The target is the DUF1036 domain-containing protein from an Actinomycetes bacterium.

Target sequence: MGLYFKNATVSPIWVIYGYESPGCEGGVDWAKKGWYQIMPASTVKVWSGWAGGDCWMYYAEDDFGHVWAGPYNTFVPWSNFDWCWNTASTSGKNIGMKIFCLDWDTMDHTKILTL

Starting binder: DDEYEERRRRMENLLLAIRIPLAETSQFLKSIMAILRAQGRENSVIFITAKNIVAILRPIGEIIKRLERANRQQ

In silico complex, binder last:
């Protein structure tokens, strides 16, 4: 049970993800958490609960200029974090996340990252 | 405190015990529907029955999700 990311590439990937967080500061019911390093061919669990019935966001990058990005913009720090979506600082960058939604009956899910 | 957390955890386990077999049933029926669709049999009684059962299970699953969320926020 849970949400997983799998690195199906030959280079390490760094992932952050977004999850629903009702009542989070800043007037948005989302939070963001990272960074998770995923070695080639490896899988990392980012969430322990039931994955289905929710939408999830994510962003990922490697050291060779490949990014997994989307239209949902937010600020993220260089260090590890677990922040409300609208939290920002002076040390980090703006990125865009992709979104995906899982049907209620999905107990666990692995988002596979490919080039 | 400890007794409160034990009741919360017991409720969480109960909700999972209900949610798991409903979700497995829904996934099984969807897999049967996918096979029948590939065979061009979407008008079969089996396909239509499976579709209707999946449609009944969905609102039940959504209610269980809301109960789980409410239990976690306490």

Every structure described here, and every gain, loss or lack of change, was computed rather than measured.

## Trial 1: Position 34

The mutation p.Ala34Glu was predicted to be tolerated, with no clear benefit, so the starting binder remained the working design. Neither alanine nor glutamate at this helix 1 position made lasting contact with the target, which probably explains why the added charge mattered little.

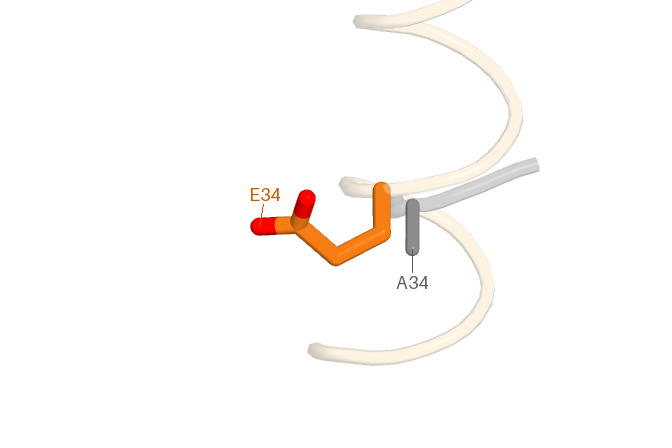
Binder mutation p.Ala34Glu, with the old side chain gray and the new one orange; target residues, blue in close-ups, are too distant to appear. Throughout, dashed lines are the polar contacts of just the one model drawn; the text follows the consensus of the predictions, so the two can differ.

## Trial 2: Position 26

With p.Ser26Phe in helix 1, the modelled interface deteriorated sharply. Serine had lain against target Trp104 and Asp105 and hydrogen-bonded to the aspartate. Phenylalanine touched both but could not form that bond, and binder Leu57 and Arg58 lost their packing against Trp104, suggesting that the ring crowded the site.

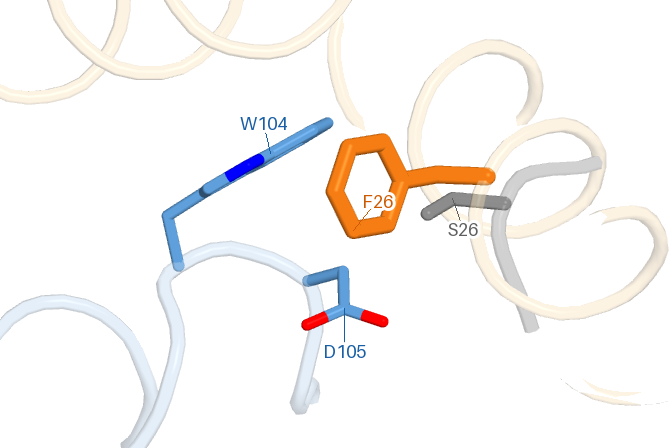
Binder mutation p.Ser26Phe beside target Trp104 and Asp105.

## Trial 3: Positions 19 and 20

The helix 1 pair p.Arg19Leu/p.Ile20Lys gave a better predicted binder and entered the working design. Leu19 gave up arginine's hydrogen bond to the backbone of target Gly52, but reached target Trp104 as well as Trp50. Lys20 kept isoleucine's contact with Trp50 and added target Met107. Elsewhere, binder Glu62 settled against Trp104. A nonpolar leucine plausibly suits the two indole rings, although this trial alone could not divide the credit.

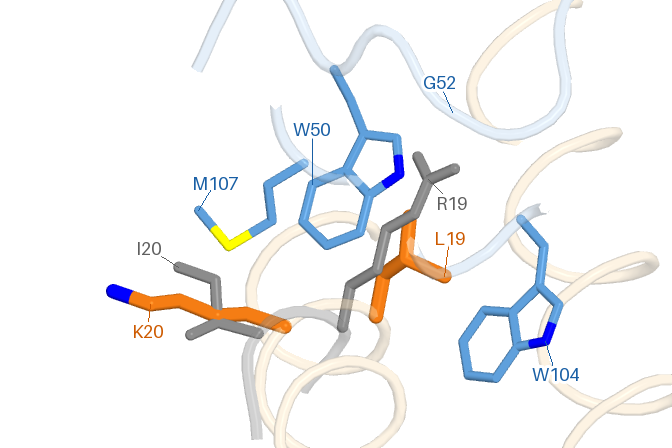
Binder mutations p.Arg19Leu/p.Ile20Lys with target Trp50, Gly52, Trp104 and Met107.

## Trial 4: Position 27

The predicted effect of p.Gln27His in helix 1 was positive, and it was carried forward. Histidine kept glutamine's packing against target Asp105 and the hydrogen bond to its backbone, while dropping the bond to its side chain. The benefit may have arisen indirectly: binder Leu57 regained a contact with target Trp104 lost in trial 3, and binder Lys65 gained a hydrogen bond to the backbone of target Gly52.

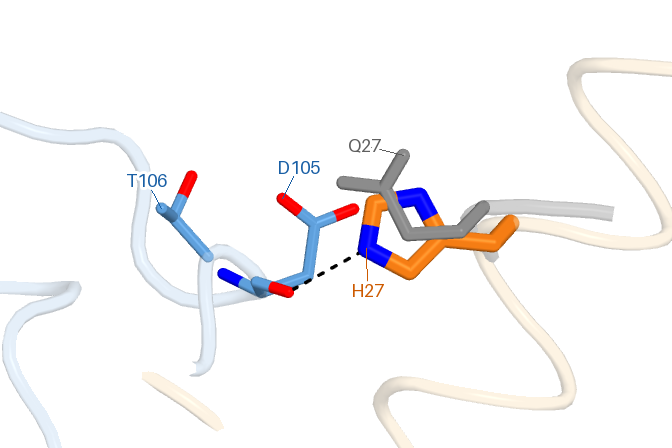
Binder mutation p.Gln27His near target Asp105 and Thr106.

## Trial 5: Position 62

In helix 2, p.Glu62Ala was predicted to be severely damaging. Glutamate had rested against target Trp104, close to the like charge of target Asp103, whereas alanine reached neither. Removing that repulsion might have seemed helpful, but binder Leu19 and Leu22 also lost contact with Trp104. Glutamate may therefore help maintain the arrangement around this ring.

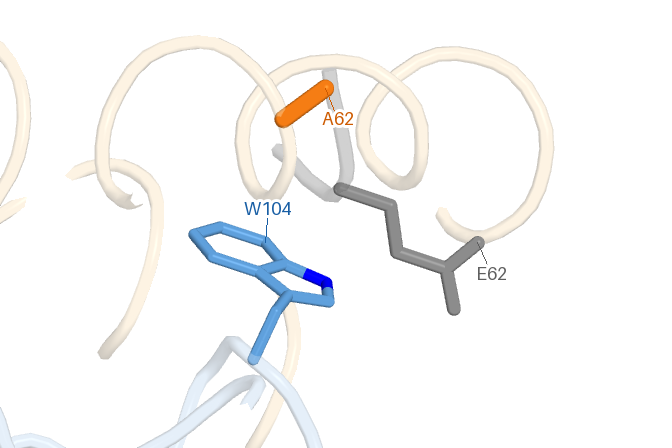
Binder mutation p.Glu62Ala with target Trp104.

## Trial 6: Positions 20 and 72

Combining p.Lys20Ala/p.Arg72Pro produced a much poorer predicted binder, with a shifted pose. In helix 1, Ala20 sat against target Trp50, which lysine had only grazed. Near the end of helix 2, Arg72 had contacted target Trp47, formed a salt bridge with target Asp54 and hydrogen-bonded to the backbone of target Glu20. Proline did none of this and tends to disrupt helices, making it a plausible culprit, though the two mutations were not separated.

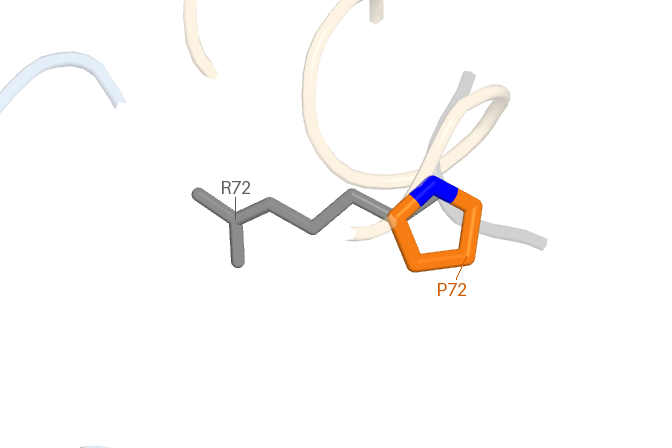
Binder mutation p.Arg72Pro, with the old binder overlaid on the new pose and no target residue near enough to draw.

## Trial 7: Position 19

The reversion p.Leu19Arg was expected to reduce affinity greatly. Arginine stayed against target Trp50 and hydrogen-bonded to the backbones of target Gly52 and Trp104, but leucine's packing against Trp104 disappeared, as did that of binder Glu62. This isolated one mutation from trial 3 and suggested that nonpolar contact with both tryptophans was worth more here than the hydrogen bonds.

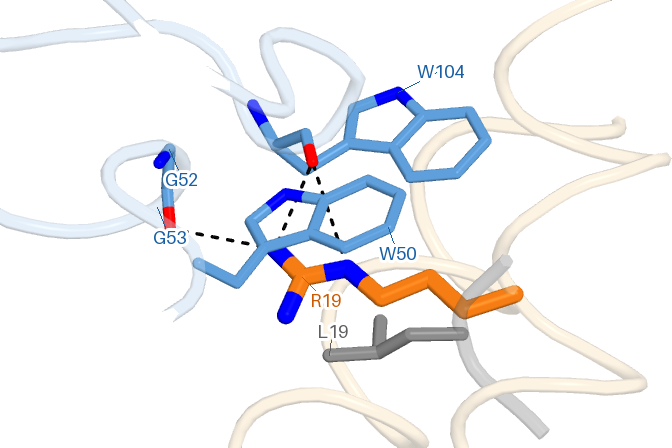
Binder mutation p.Leu19Arg among target Trp50, Gly52, Gly53 and Trp104.

## Trial 8: Position 72

The mutation p.Arg72Tyr had a strongly negative predicted effect. Tyrosine touched only target Gly49, abandoning arginine's interactions with target Glu20, Trp47 and Asp54. Because tyrosine is compatible with a helix, the result pointed to a need for arginine's reach and positive charge, which proline had also lacked.

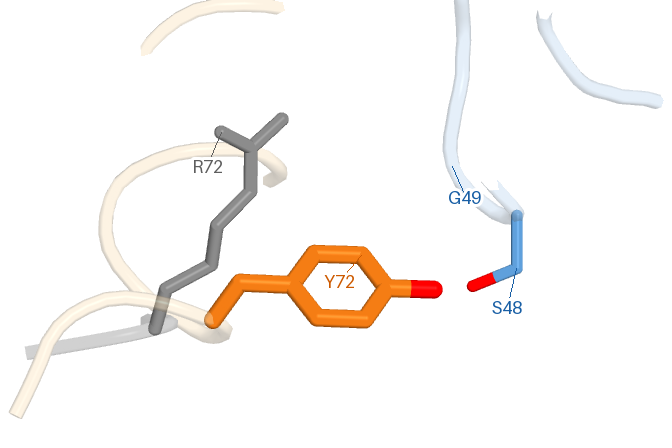
Binder mutation p.Arg72Tyr near target Ser48 and Gly49, with the old binder overlaid on the new pose.

## Trial 9: Position 62

The charge reversal p.Glu62Arg made the modelled interface deteriorate badly. Arginine could in principle have paired with target Asp103, but it found no stable partner on the target. Glutamate's contact with target Trp104 vanished and, as with alanine, binder Leu19 and Leu22 came away from that ring.

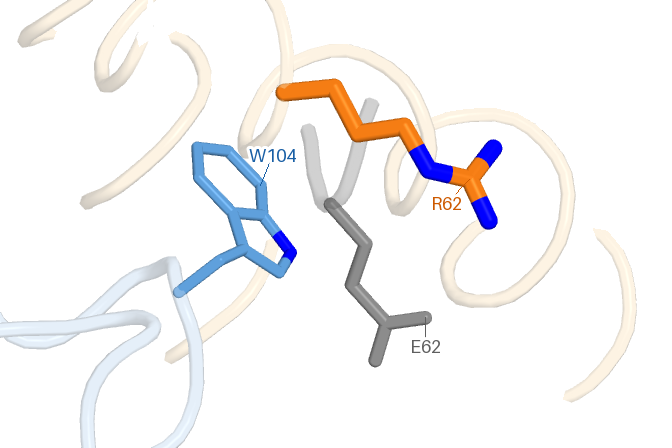
Binder mutation p.Glu62Arg with target Trp104.

## Trial 10: Position 20

The mutation p.Lys20Arg yielded a far poorer predicted binder. Lysine had made only glancing contact with target Trp50, yet the arginine variant could not be placed reliably on the target. The contacts did not explain so large an effect from a change that preserved the charge.

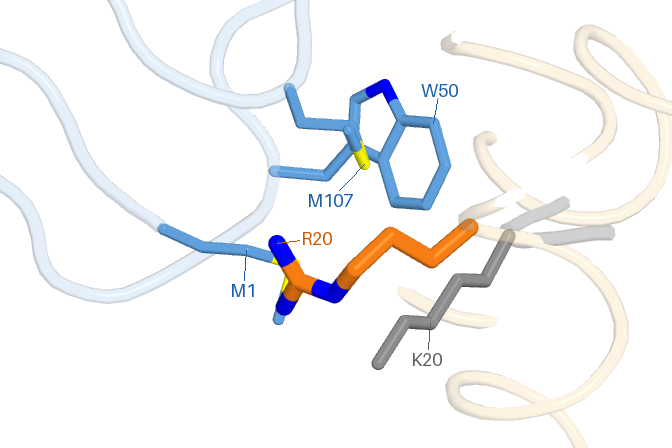
Binder mutation p.Lys20Arg with target Met1, Trp50 and Met107.

## Trial 11: Positions 57 and 69

The helix 2 pair p.Leu57Phe/p.Arg69Tyr was predicted to be highly damaging. Leu57 had leaned on target Trp104, while Arg69 had formed salt bridges with target Glu20 and Asp54 and a hydrogen bond to the backbone of target Gly53. The variant's placement was too uncertain to assign new contacts. Lost charge pairing, crowding near Trp104, or both could have been responsible.

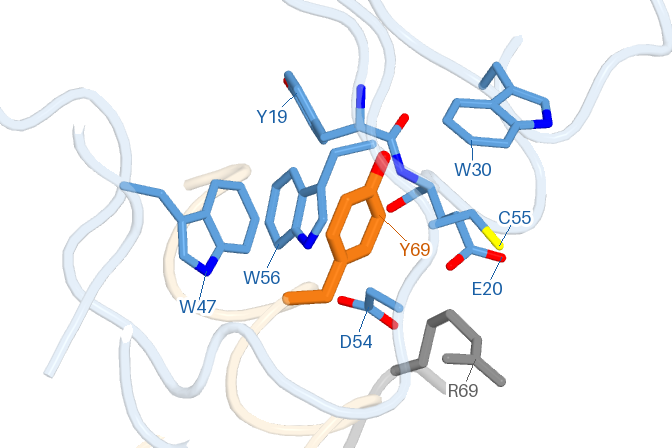
Binder mutation p.Arg69Tyr, overlaid on the earlier pose, with target residues including Glu20, Trp47 and Asp54.

## Trial 12: Position 16

With p.Leu16Phe in helix 1, the modelled interface improved, and the mutation joined the working design. Phenylalanine retained leucine's contacts with target Met1 and Trp50 and extended to target Gly49. Its broad ring probably covered this patch more fully, since glycine leaves the backbone accessible. Binder Glu62 stopped touching target Trp104, so that contact alone seems unlikely to explain the glutamate's value.

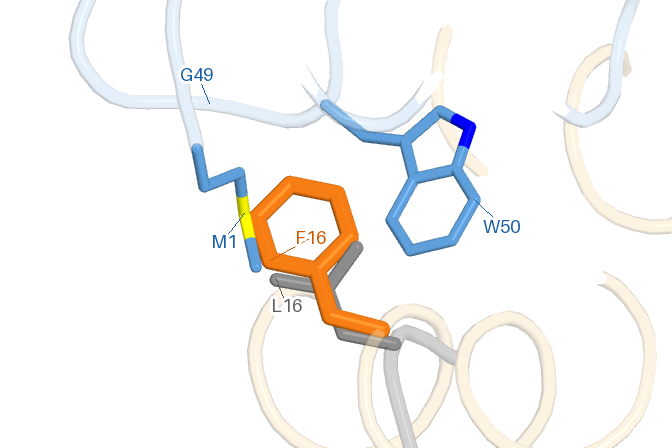
Binder mutation p.Leu16Phe beside target Met1, Gly49 and Trp50.

## Trial 13: Position 30

The predicted effect of p.Lys30Leu in helix 1 was neutral, and the working design kept lysine. Salt bridges to target Asp103 and Asp105 gave way to a marginal contact between leucine and Asp105. Those bridges apparently contributed little overall, as is common when charged groups can be equally well satisfied by water.

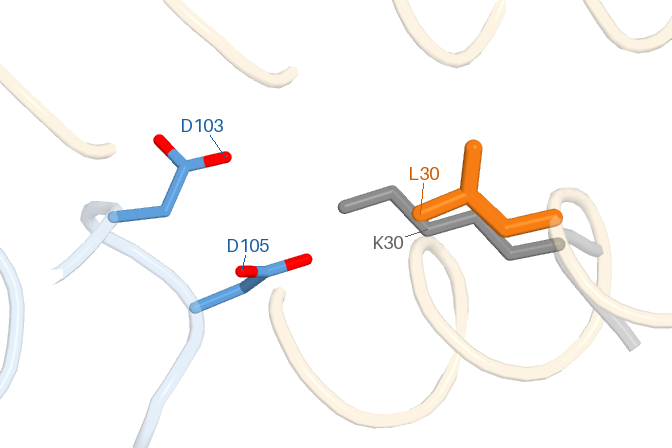
Binder mutation p.Lys30Leu near target Asp103 and Asp105.

## Trial 14: Position 26

The mutation p.Ser26Met was expected to reduce affinity. Methionine still touched target Trp104 and Asp105 but lacked serine's hydrogen bond to the latter, and binder Ala23 and Leu57 lost contact with Trp104. As with phenylalanine, a larger side chain seemed to unsettle its neighbours, though methionine's flexibility may have softened the penalty.

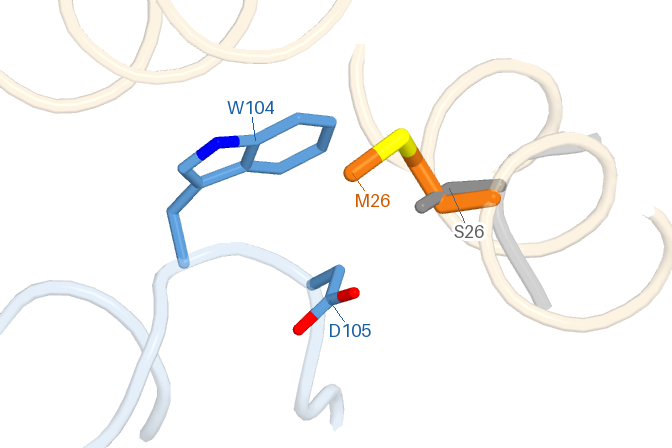
Binder mutation p.Ser26Met beside target Trp104 and Asp105.

## Trial 15: Positions 26 and 58

For p.Ser26Tyr/p.Arg58Tyr, one mutation in each helix, the predicted effect was strongly negative. Tyr26 lost serine's hydrogen bond to target Asp105. Tyr58 stayed against target Trp104 and bonded to it through its own backbone, but lost arginine's salt bridge with target Asp103. Binder Lys30 also lost its salt bridges. The outcome fitted the other bulky replacements at position 26, although a contribution from Tyr58 could not be excluded.

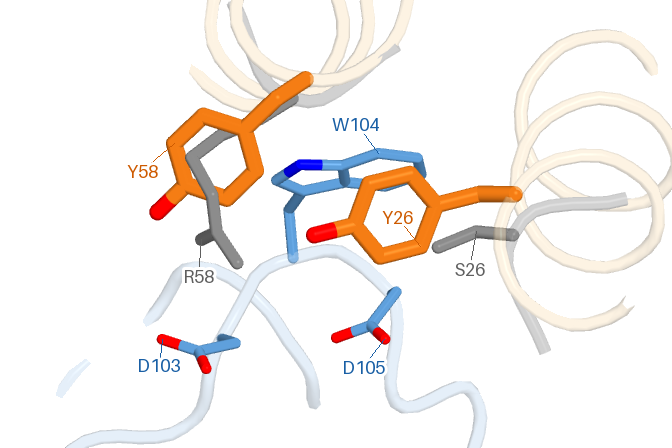
Binder mutations p.Ser26Tyr/p.Arg58Tyr with target Asp103, Trp104 and Asp105.

## Trial 16: Position 58

The mutation p.Arg58Lys was predicted to be tolerated, but brought no clear gain and was not retained. Lysine preserved arginine's contact with target Trp104, while the salt bridges from binder positions 58 and 30 to target Asp103 both disappeared. Together with trial 13, this suggested that pairing with Asp103 was dispensable.

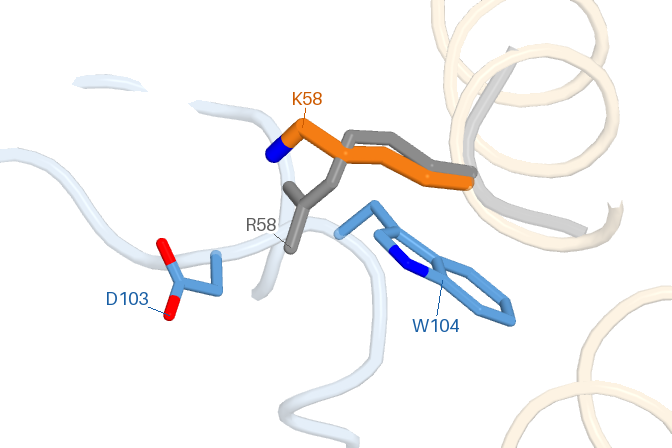
Binder mutation p.Arg58Lys near target Asp103 and Trp104.

## Trial 17: Positions 16 and 62

The variant p.Phe16Leu/p.Glu62Lys was a much poorer predicted binder. Leu16 kept contact with target Met1 and Trp50 but not Gly49, undoing trial 12. Lys62 did not engage the target, even though glutamate had sat near target Asp103. Binder Leu19 and Leu22 again parted from target Trp104, as in the other replacements of Glu62, so both mutations probably contributed.

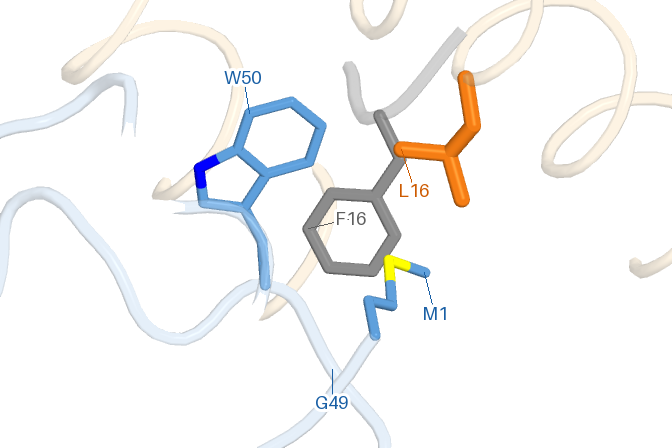
Binder mutation p.Phe16Leu beside target Met1, Gly49 and Trp50.

## Trial 18: Position 19

With p.Leu19Val, the modelled interface deteriorated. Valine touched target Trp50 and Trp104 just as leucine had, but surrounding contacts shifted: among other changes, binder Ala23 left Trp50 for target Met107, and binder Lys65 stopped resting against target Gly52. The shorter, beta-branched side chain may have fitted the tryptophans less snugly, and valine is also less favorable in a helix.

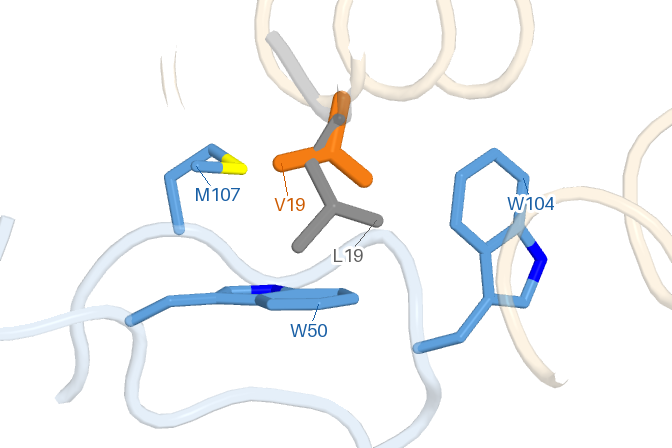
Binder mutation p.Leu19Val with target Trp50, Trp104 and Met107.

## Trial 19: Position 27

The mutation p.His27Asn was expected to leave affinity about unchanged, and histidine stayed. Asparagine reproduced both the packing against target Asp105 and the hydrogen bond to its backbone, suggesting that a compact polar side chain was enough and the ring was optional.

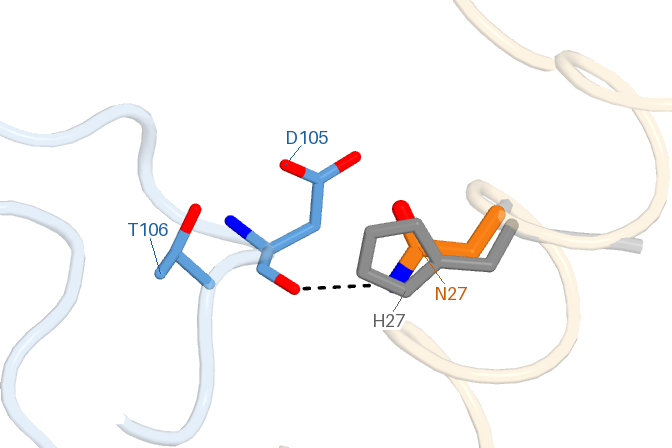
Binder mutation p.His27Asn near target Asp105 and Thr106.

## The final design

The best design was the one reached in trial 12, carrying p.Leu16Phe/p.Arg19Leu/p.Ile20Lys/p.Gln27His. It was a far better predicted binder than the starting sequence, and its interface was modelled with confidence.

Final binder: DDEYEERRRRMENLLFAILKPLAETSHFLKSIMAILRAQGRENSVIFITAKNIVAILRPIGEIIKRLERANRQQ

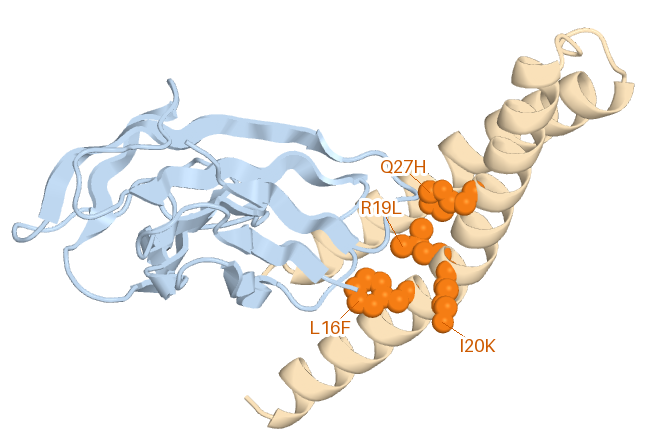
The final complex, with the target pale blue, the binder pale orange and the side chains that differ from the start as orange spheres.

## What the predictions favored

The predictions favored close nonpolar contact with target Trp50 and Trp104. On binder helix 1, that meant an aromatic ring at position 16 and leucine at 19, which outperformed both arginine and valine, with Leu22 and Ala23 completing the surface. Facing target Asp105, they favored compact hydrogen-bonding residues: serine at binder position 26, where every larger replacement fared worse, and histidine or asparagine at 27.

On binder helix 2, the favored arrangement set the long, positive side chains of Lys65, Arg69 and Arg72 against target Glu20 and Asp54. The evidence was firmest for Arg72, since Arg69 was changed only in a pair and Lys65 never. Salt bridges to target Asp103 seemed less important, as binder position 30 accepted leucine and position 58 accepted a lysine that still touched Trp104.

The predictions argued against bulk at binder position 26, charge or a shorter branched residue at 19, and proline or tyrosine at 72. They also favored keeping two binder residues whose contacts understated their importance: Lys20, where even arginine was strongly disfavored, and Glu62, where every variant with a neutral or positive replacement fared far worse despite the neighbouring negative charge on the target.